Mutating a nanobody against an L7ae-like ribosomal protein

A proline, its side chain looped back onto its own backbone, sits within a helix at the site studied here. Leucines add to the nonpolar surface around it, and lysines and glutamates supply charge. The target is the 50S ribosomal protein L7ae-like protein from Clostridia, possibly just one domain of it, and the binder is a nanobody. All structures and binding verdicts here are computed, and none is measured.

Target sequence: MQPDLQDVQFFVGLKQSTEAIKNGTAKKAYIANDADDHIRLPFVALCNEKGVPLEFCETKEKLGKDFGISVCAACAVILK

Starting nanobody: EVQLVESGGGLVQAGGSLRLSCVASGITDSFDMMAWYRQPPGNERDWVATIIDTVTVYADSVKGRFTVSRDNAKNTLYLQMNSLEPEDTATYYCWDFFEEIWGQGTLVTVSS

In silico complex, binder last:
Amino acid sequence: MQPDLQDVQFFVGLKQSTEAIKNGTAKKAYIANDADDHIRLPFVALCNEKGVPLEFCETKEKLGKDFGISVCAACAVILK
Amino acid sequence: EVQLVESGGGLVQAGGSLRLSCVASGITDSFDMMAWYRQPPGNERDWVATIIDTVTVYADSVKGRFTVSRDNAKNTLYLQMNSLEPEDTATYYCWDFFEEIWGQGTLVTVSS
């Protein structure tokens, strides 16, 4: 599923996404179903703990494409 | 420059307990997402557990037996291992997700 990014700020990648979720600036988060367990499971748990809505994307490749980057991405967030 | 040093490994009988430490040295503002991995002899490195902010997550194989904790004042990550089994034998490593560095590892041997 491709998010609507018009007029929306976002981050792609584990470090920036995690910081936004921790700091309360993330509106919604995205995680790839094929992300490794060592990334996916903690990321899901953090979103649940902080109350950030989370959408699962099919693959890292699709998530990267949906956010307009040329590489795969395990996770991303859109900002409030 | 951040370095990670694991300690606390050793020989223990099945059913026993052991506590590992991972001390971070140097200046870092990203000790927020840390993990334990292990590498059994002749095998690939496997994820064990992650702590991120105040949330801990465990691999199914160690859930209920291992506990991760952190002392931010000492820049130290701990792994409490209880009810140890021979398949827990491995070199245990800590990993800093944001600095992308490994520790040197500490060997844990569990005998039957």

Residues are numbered sequentially along each chain, without an antibody numbering scheme. The nanobody's three binding loops are CDR1, CDR2 and CDR3.

In the starting model, CDR2 covers the target's P42 and its surroundings. The binder's T50, I52, V55 and V57 together reach target T18, L41, P42, A45, L46 and E49, while D53 forms a salt bridge with target K50. In CDR1, D32 pairs with target K22 and M33 rests against target L14. In CDR3, F97 meets target L14 and I39, and F98 meets target K15 and T18. The framework residues Y37 and W47 both contact target H38.

Every mutation is in the nanobody. Each step is made on, and compared with, the best design so far, called the template. Mutations come in pairs, so an outcome belongs to the pair.

Step 1. What happens with M33F in CDR1 and I52V in CDR2?

Result: The pair is predicted to be neutral, and the starting design remains the template. Methionine at 33 touches target L14, whereas the broader phenylalanine also reaches T18 and P42. Valine at 52, one carbon smaller than isoleucine, keeps target P42 and L46 but lets go of T18. A gain at one position may offset a loss at the other.

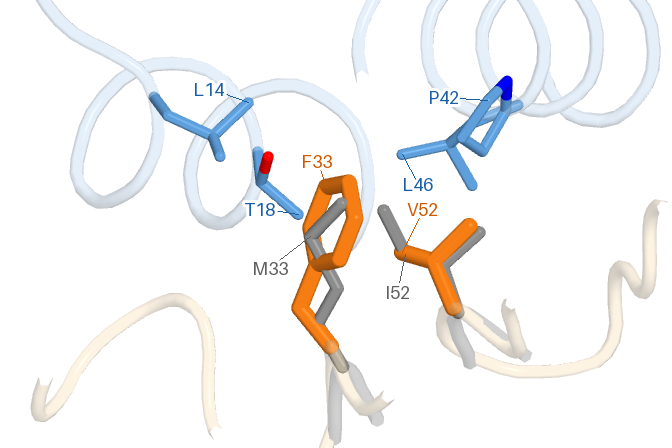
M33F and I52V near target L14, T18, P42 and L46, with old side chains gray, new ones orange and target residues blue. Here and below, any dashes link polar atoms that lie close in one sampled model; the text follows the consensus of the predictions, so the two can differ.

Step 2. How does the design fare with D32A in CDR1 and F97M in CDR3?

Result: Predicted binding is about the same, so neither mutation is kept. Alanine cannot make D32's salt bridge and only grazes target K22. Methionine at 97 keeps target L14 and trades I39 for T18. The binder's Y37 loses its hydrogen bond to target H38, while the backbone of F98 gains one to target K15. The salt bridge may be dispensable here, or the rearranged contacts may compensate for it.

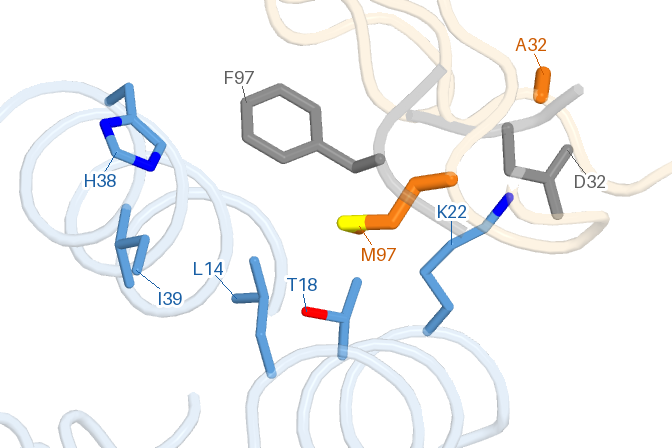
D32A and F97M with target L14, T18, K22, H38 and I39.

Step 3. What is the effect of M33F in CDR1 with F98Y in CDR3?

Result: This variant outperforms the template in silico and replaces it. F33 adds target T18 to the L14 contact that methionine makes. At 98, phenylalanine lies against target K15 and T18; tyrosine stays against K15 and hydrogen bonds to E19 and K22. Its hydroxyl can both donate and accept hydrogen bonds, which suits a neighboring glutamate and lysine. The binder's W47 also gains target P42, and I52 gains K22. The new polar contacts are a plausible source of the improvement, though either mutation could contribute.

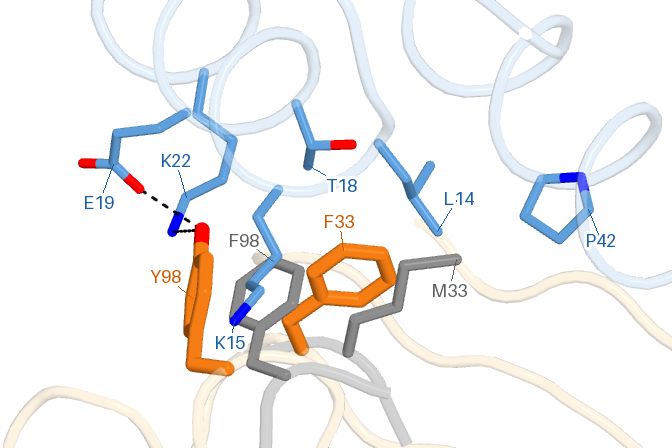
M33F and F98Y with target L14, K15, T18, E19, K22 and P42.

Step 4. What follows from F33R in CDR1 and I52T in CDR2?

Result: The variant is a far poorer predicted binder and is discarded. It yields no reliable bound arrangement, so its contacts are unknown. In the template, F33 covers target L14 and T18, and I52 nestles among T18, K22, P42 and L46. Bringing a charge and a hydroxyl onto this largely nonpolar surface probably costs hydrophobic contact without supplying good polar partners.

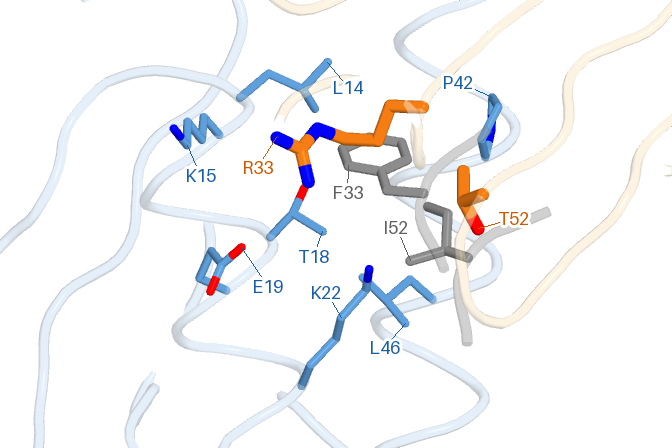
F33R and I52T with target L14, T18, K22, P42 and L46.

Step 5. What do I52V and T54S, both in CDR2, do?

Result: They are expected to hurt, and the template stands. V52 retains target L46 but gives up T18, K22 and P42, and the binder's W47 also slips off P42. Threonine and serine at 54 both merely brush target E49. The visible losses center on position 52, which suggests that isoleucine's extra carbon helps it span the gap between the target's helices.

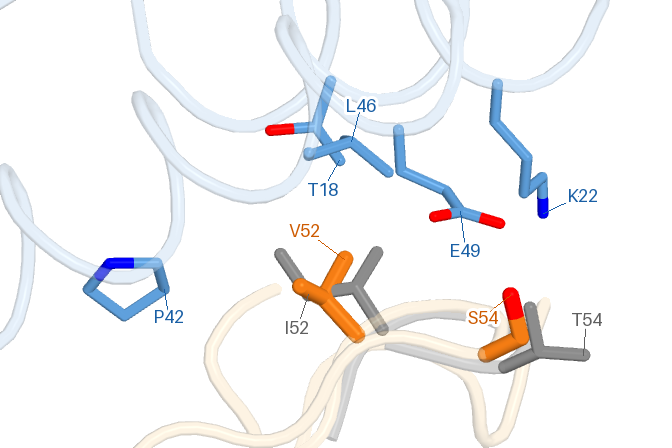
I52V and T54S with target T18, K22, P42, L46 and E49.

Step 6. How do D32Y and F33W in CDR1 compare with the template?

Result: The pair underperforms in silico and is dropped. Y32 leans against target K22 but lacks the charge for aspartate's salt bridge. W33 adds target P42 to L14 and T18, yet the binder's W47 loses P42, and I52 loses T18 and K22. Two enlarged side chains may be crowding their neighbors off the target.

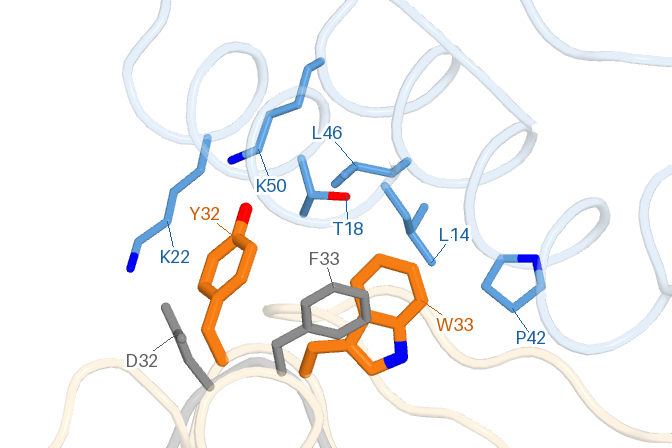
D32Y and F33W with target L14, T18, K22, P42 and L46.

Step 7. What comes of F33L in CDR1 with I52V in CDR2?

Result: The design is predicted to bind worse, so the template is unchanged. L33 keeps target T18 but no longer reaches L14, and V52 shrinks back from T18, K22 and P42 to L46 alone. Both residues are still hydrophobic, so the likely problem is that they fill too little space.

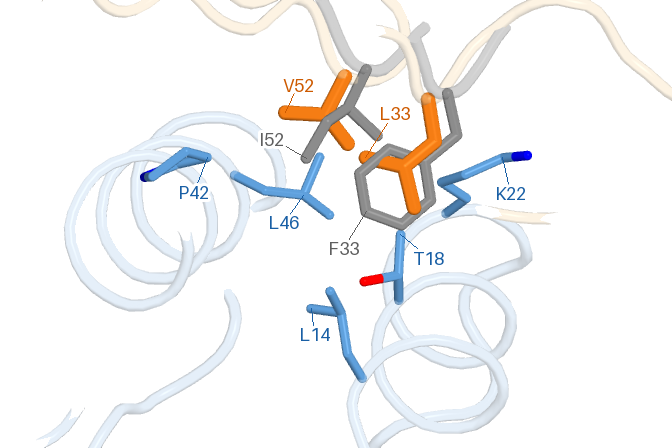
F33L and I52V with target L14, T18, K22, P42 and L46.

Step 8. What happens with F31M in CDR1 and F97D in CDR3?

Result: The pair is predicted to be beneficial and joins F33 and Y98 in a new template. Neither phenylalanine nor methionine at 31 holds a lasting contact with the target. At 97, a ring resting on target L14 gives way to an aspartate that only skims L14 and K15. These contacts do not explain the gain. A negative charge near K15 could be favorable, or the loops could settle differently, but both ideas are conjecture.

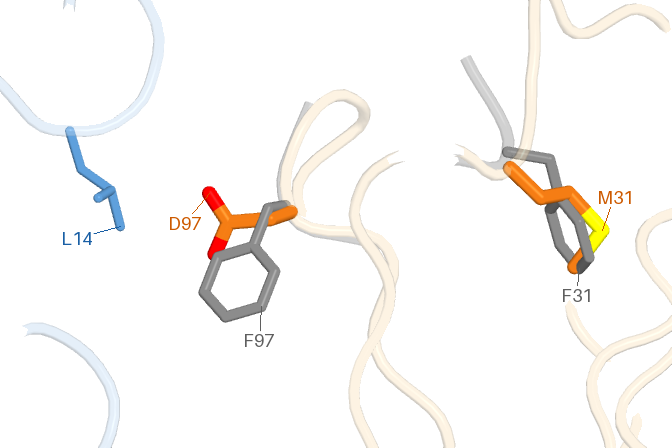
F31M and F97D with target L14.

Step 9. How does the design respond to F33W in CDR1 and I52V in CDR2?

Result: It is a poorer predicted binder, and both mutations are set aside. W33 extends beyond target L14 and T18 to P42 and F43, while V52 keeps P42 and L46 but loses T18 and K22. The binder's Y98 loses its hydrogen bonds to target E19 and K22, and W47 leaves P42. Wider coverage by one residue apparently does not repay the contacts lost around it.

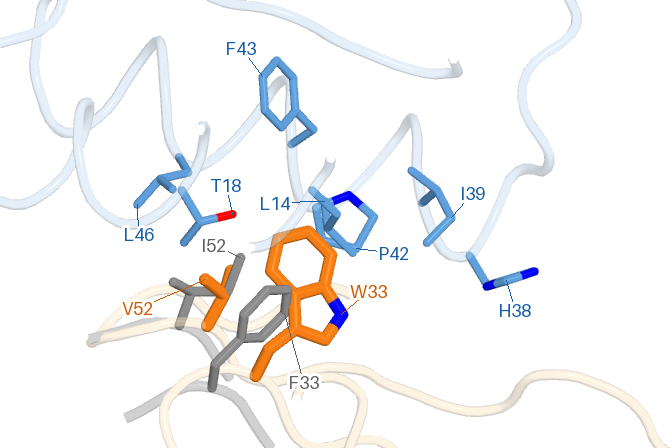
F33W and I52V with target L14, T18, P42, F43 and L46.

Step 10. What is the effect of D32E in CDR1 with V57M in CDR2?

Result: The pair is predicted to be strongly deleterious and is not adopted. The model cannot place this variant on the target with confidence. In the template, D32 pairs with target K22 and V57 sits against L41 and P42. Glutamate preserves the charge and methionine the nonpolar character, but both are longer. Since step 2 tolerates alanine at 32, a poor fit at 57 is the more tempting explanation, though an unproven one.

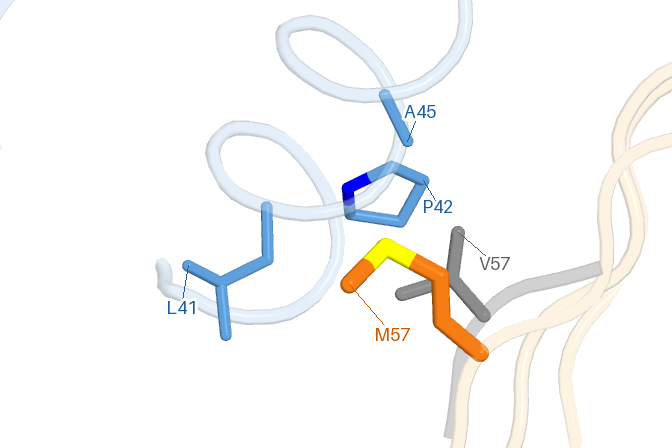
V57M with target L41, P42 and A45.

Step 11. What do I52Y in CDR2 and Y98R in CDR3 do?

Result: This variant is predicted to bind much worse, and the template stays. No dependable complex emerges. Tyrosine may be too bulky for the space I52 fills among target T18, K22, P42 and L46. Arginine at 98 could in principle pair with target E19, but it replaces Y98's ring and hydroxyl with a positive charge close to K15 and K22.

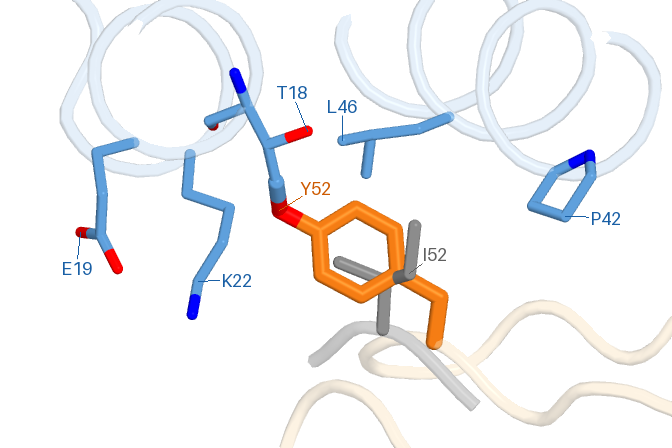
I52Y with target T18, E19, K22, P42 and L46.

Step 12. What follows from D97V and Y98F, both in CDR3?

Result: They are expected to hurt badly and are not carried forward. V97, like aspartate, makes only glancing contact with target L14. F98 lies against target K15 and T18, but the hydrogen bonds to E19 and K22 are gone, as is the backbone bond to K15. The binder's E100 also loses the salt bridge it makes with target K15 in the template, while W47 loses P42 and I52 loses K22. This fits the idea that CDR3 relies on polar contacts, although the hydroxyl and the acid are removed together and cannot be weighed separately.

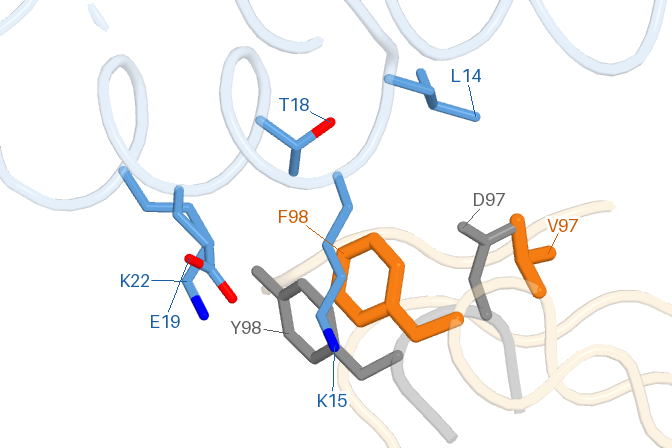
D97V and Y98F with target L14, K15, T18, E19 and K22.

Step 13. How does the design fare with V55I in CDR2 and E100S in CDR3?

Result: Predicted binding is worse, leaving the template in place. I55 touches the same target residues as valine, A45, L46 and E49, so its extra carbon finds no new partner. S100 hydrogen bonds to target K15 where glutamate forms a salt bridge. The lost charge pairing is a reasonable suspect, though a tighter squeeze at 55 is also possible.

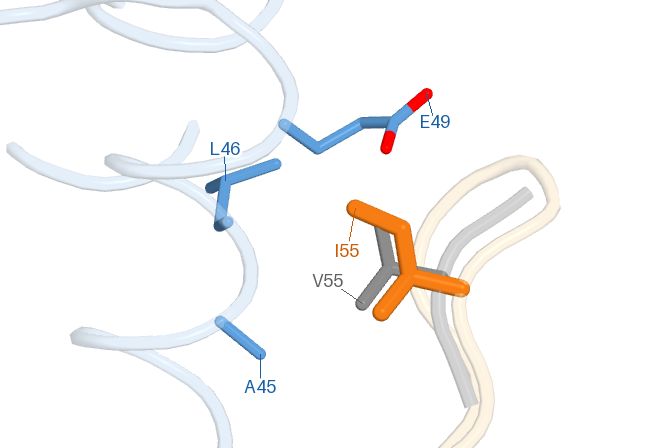
V55I with target A45, L46 and E49.

Step 14. What comes of F33W in CDR1 with V55L in CDR2?

Result: The variant underperforms by a wide margin in silico and is discarded. W33 adds target P42 to L14 and T18, and L55 keeps valine's contacts with A45, L46 and E49. The losses lie elsewhere: the binder's I52 leaves target T18, D53 loses its salt bridge to K50, and Y98 loses its hydrogen bond to E19. Every variant with W33 weakens the neighboring contacts, suggesting that the large ring shifts the binder, although it never appears without a second mutation.

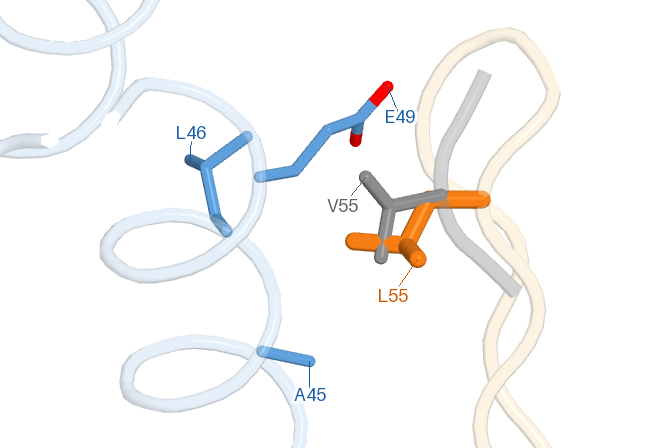
V55L with target A45, L46 and E49.

Step 15. What happens with I52R in CDR2 and Y98R in CDR3?

Result: The combination is predicted to be highly deleterious, so the template is retained. Its position on the target is left uncertain. In the template, both I52 and Y98 contact target K22, so two arginines here may face repulsion. They also displace the nonpolar side chain against target P42 and L46 and the hydroxyl that bonds to E19.

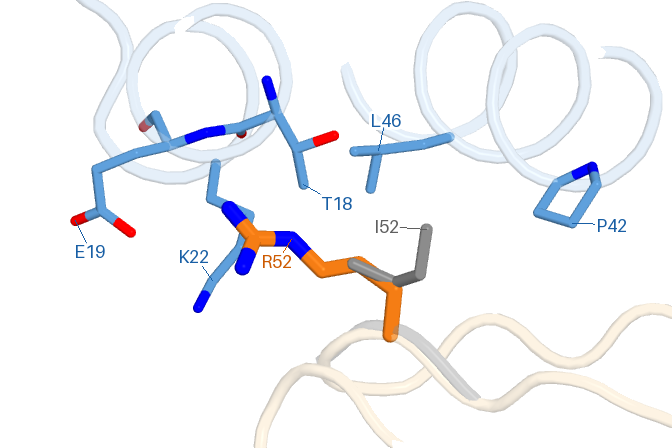
I52R, laid onto the earlier design's pose, with target T18, E19, K22, P42 and L46.

Step 16. How do D53Q and V55Y in CDR2 compare with the template?

Result: They make a much poorer predicted binder and are dropped. No trustworthy binding mode is found. Glutamine lacks the charge for D53's salt bridge to target K50, and tyrosine is far larger than the valine that lies against A45, L46 and E49. Either could plausibly unseat the loop.

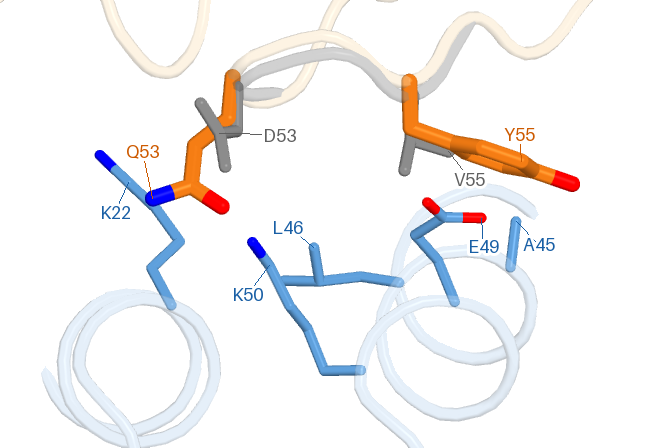
D53Q and V55Y, laid onto the earlier design's pose, with target K22, A45, L46, E49 and K50.

Step 17. What is the effect of I52A and V57F in CDR2?

Result: The design is predicted to bind far worse, and neither mutation is kept. Without a credible complex, only the old contacts can guide an explanation. Alanine would leave a gap where I52 meets target T18, K22, P42 and L46, while phenylalanine may overfill V57's place against L41 and P42. Bulk added in one spot is unlikely to fill a cavity in another.

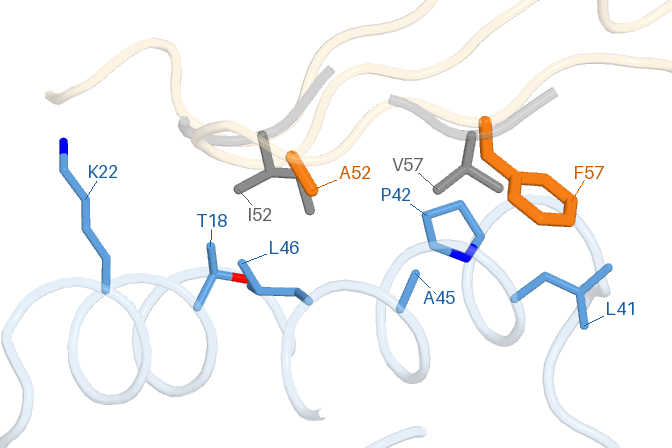
I52A and V57F with target T18, K22, L41, P42, A45 and L46.

Step 18. What do D53H and V57T in CDR2 do?

Result: The pair is expected to hurt severely, and the template holds. The modelled placement is unreliable. Histidine cannot reproduce D53's negative charge opposite target K50. Threonine has nearly the shape of valine but would bring a hydroxyl against nonpolar target L41 and P42. Polarity may therefore matter at 57 as well as size, although the change at 53 could account for the outcome alone.

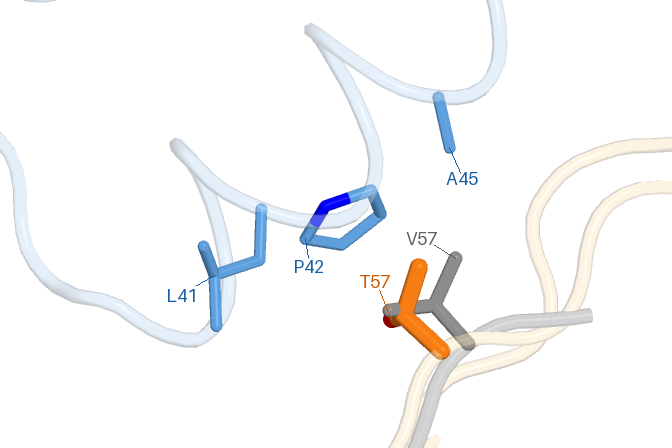
V57T with target L41, P42 and A45.

Step 19. What follows from T50Y and V57G in CDR2?

Result: This variant greatly underperforms the template in silico and is not adopted. The prediction does not settle on a convincing complex. The binder's T50 and V57 both lie against target P42 in the template. Tyrosine may collide with that rigid ring, while glycine removes the side chain that covers P42 and L41 and may loosen the backbone.

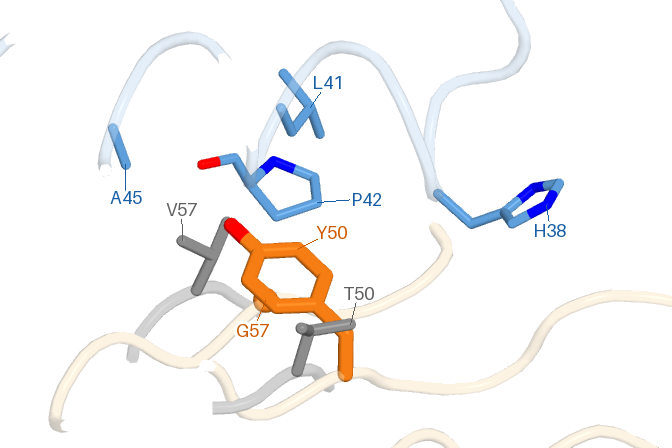
T50Y and V57G with target H38, L41, P42 and A45.

The best design overall is the template from step 8, carrying F31M, M33F, F97D and F98Y. It is predicted to bind far better than the starting nanobody, and its modelled interface is moderately confident.

Final nanobody: EVQLVESGGGLVQAGGSLRLSCVASGITDSMDFMAWYRQPPGNERDWVATIIDTVTVYADSVKGRFTVSRDNAKNTLYLQMNSLEPEDTATYYCWDDYEEIWGQGTLVTVSS

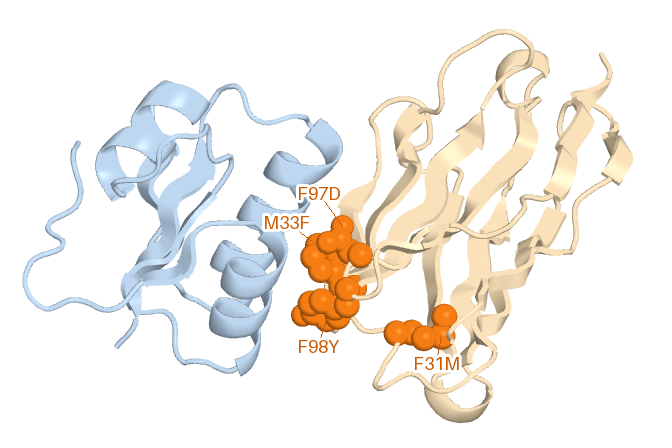
The whole final complex, with the target pale blue, the binder pale orange and the side chains that differ from the start as orange spheres.

The predictions favor a closely fitted, mostly nonpolar center around target P42. The binder's I52 spans target T18, K22, P42 and L46, with T50 and V57 against P42, V55 along A45, L46 and E49, and framework W47 over D37, H38, L41 and P42. Isoleucine at 52 and compact valines at 55 and 57 are preferred, as no pair that alters them improves the prediction. Phenylalanine at 33 suits target L14 and T18, while variants with leucine, tryptophan or arginine there fare worse.

Around that center, the predictions favor polar partners for the target's charges. Tyrosine at 98 hydrogen bonds to target E19 and K22 and, through its backbone, to K15. The binder's E100, D53 and D32 pair with target K15, K50 and K22 respectively, though D32 appears the most expendable. M31 and D97 arrive together with a predicted gain but have no clear contact role. The changes to avoid are arginines beside this lysine-rich surface, bulky rings or cavities in CDR2, and the loss of Y98's hydroxyl or the acids at 53 and 100, bearing in mind that each is judged only as part of a pair.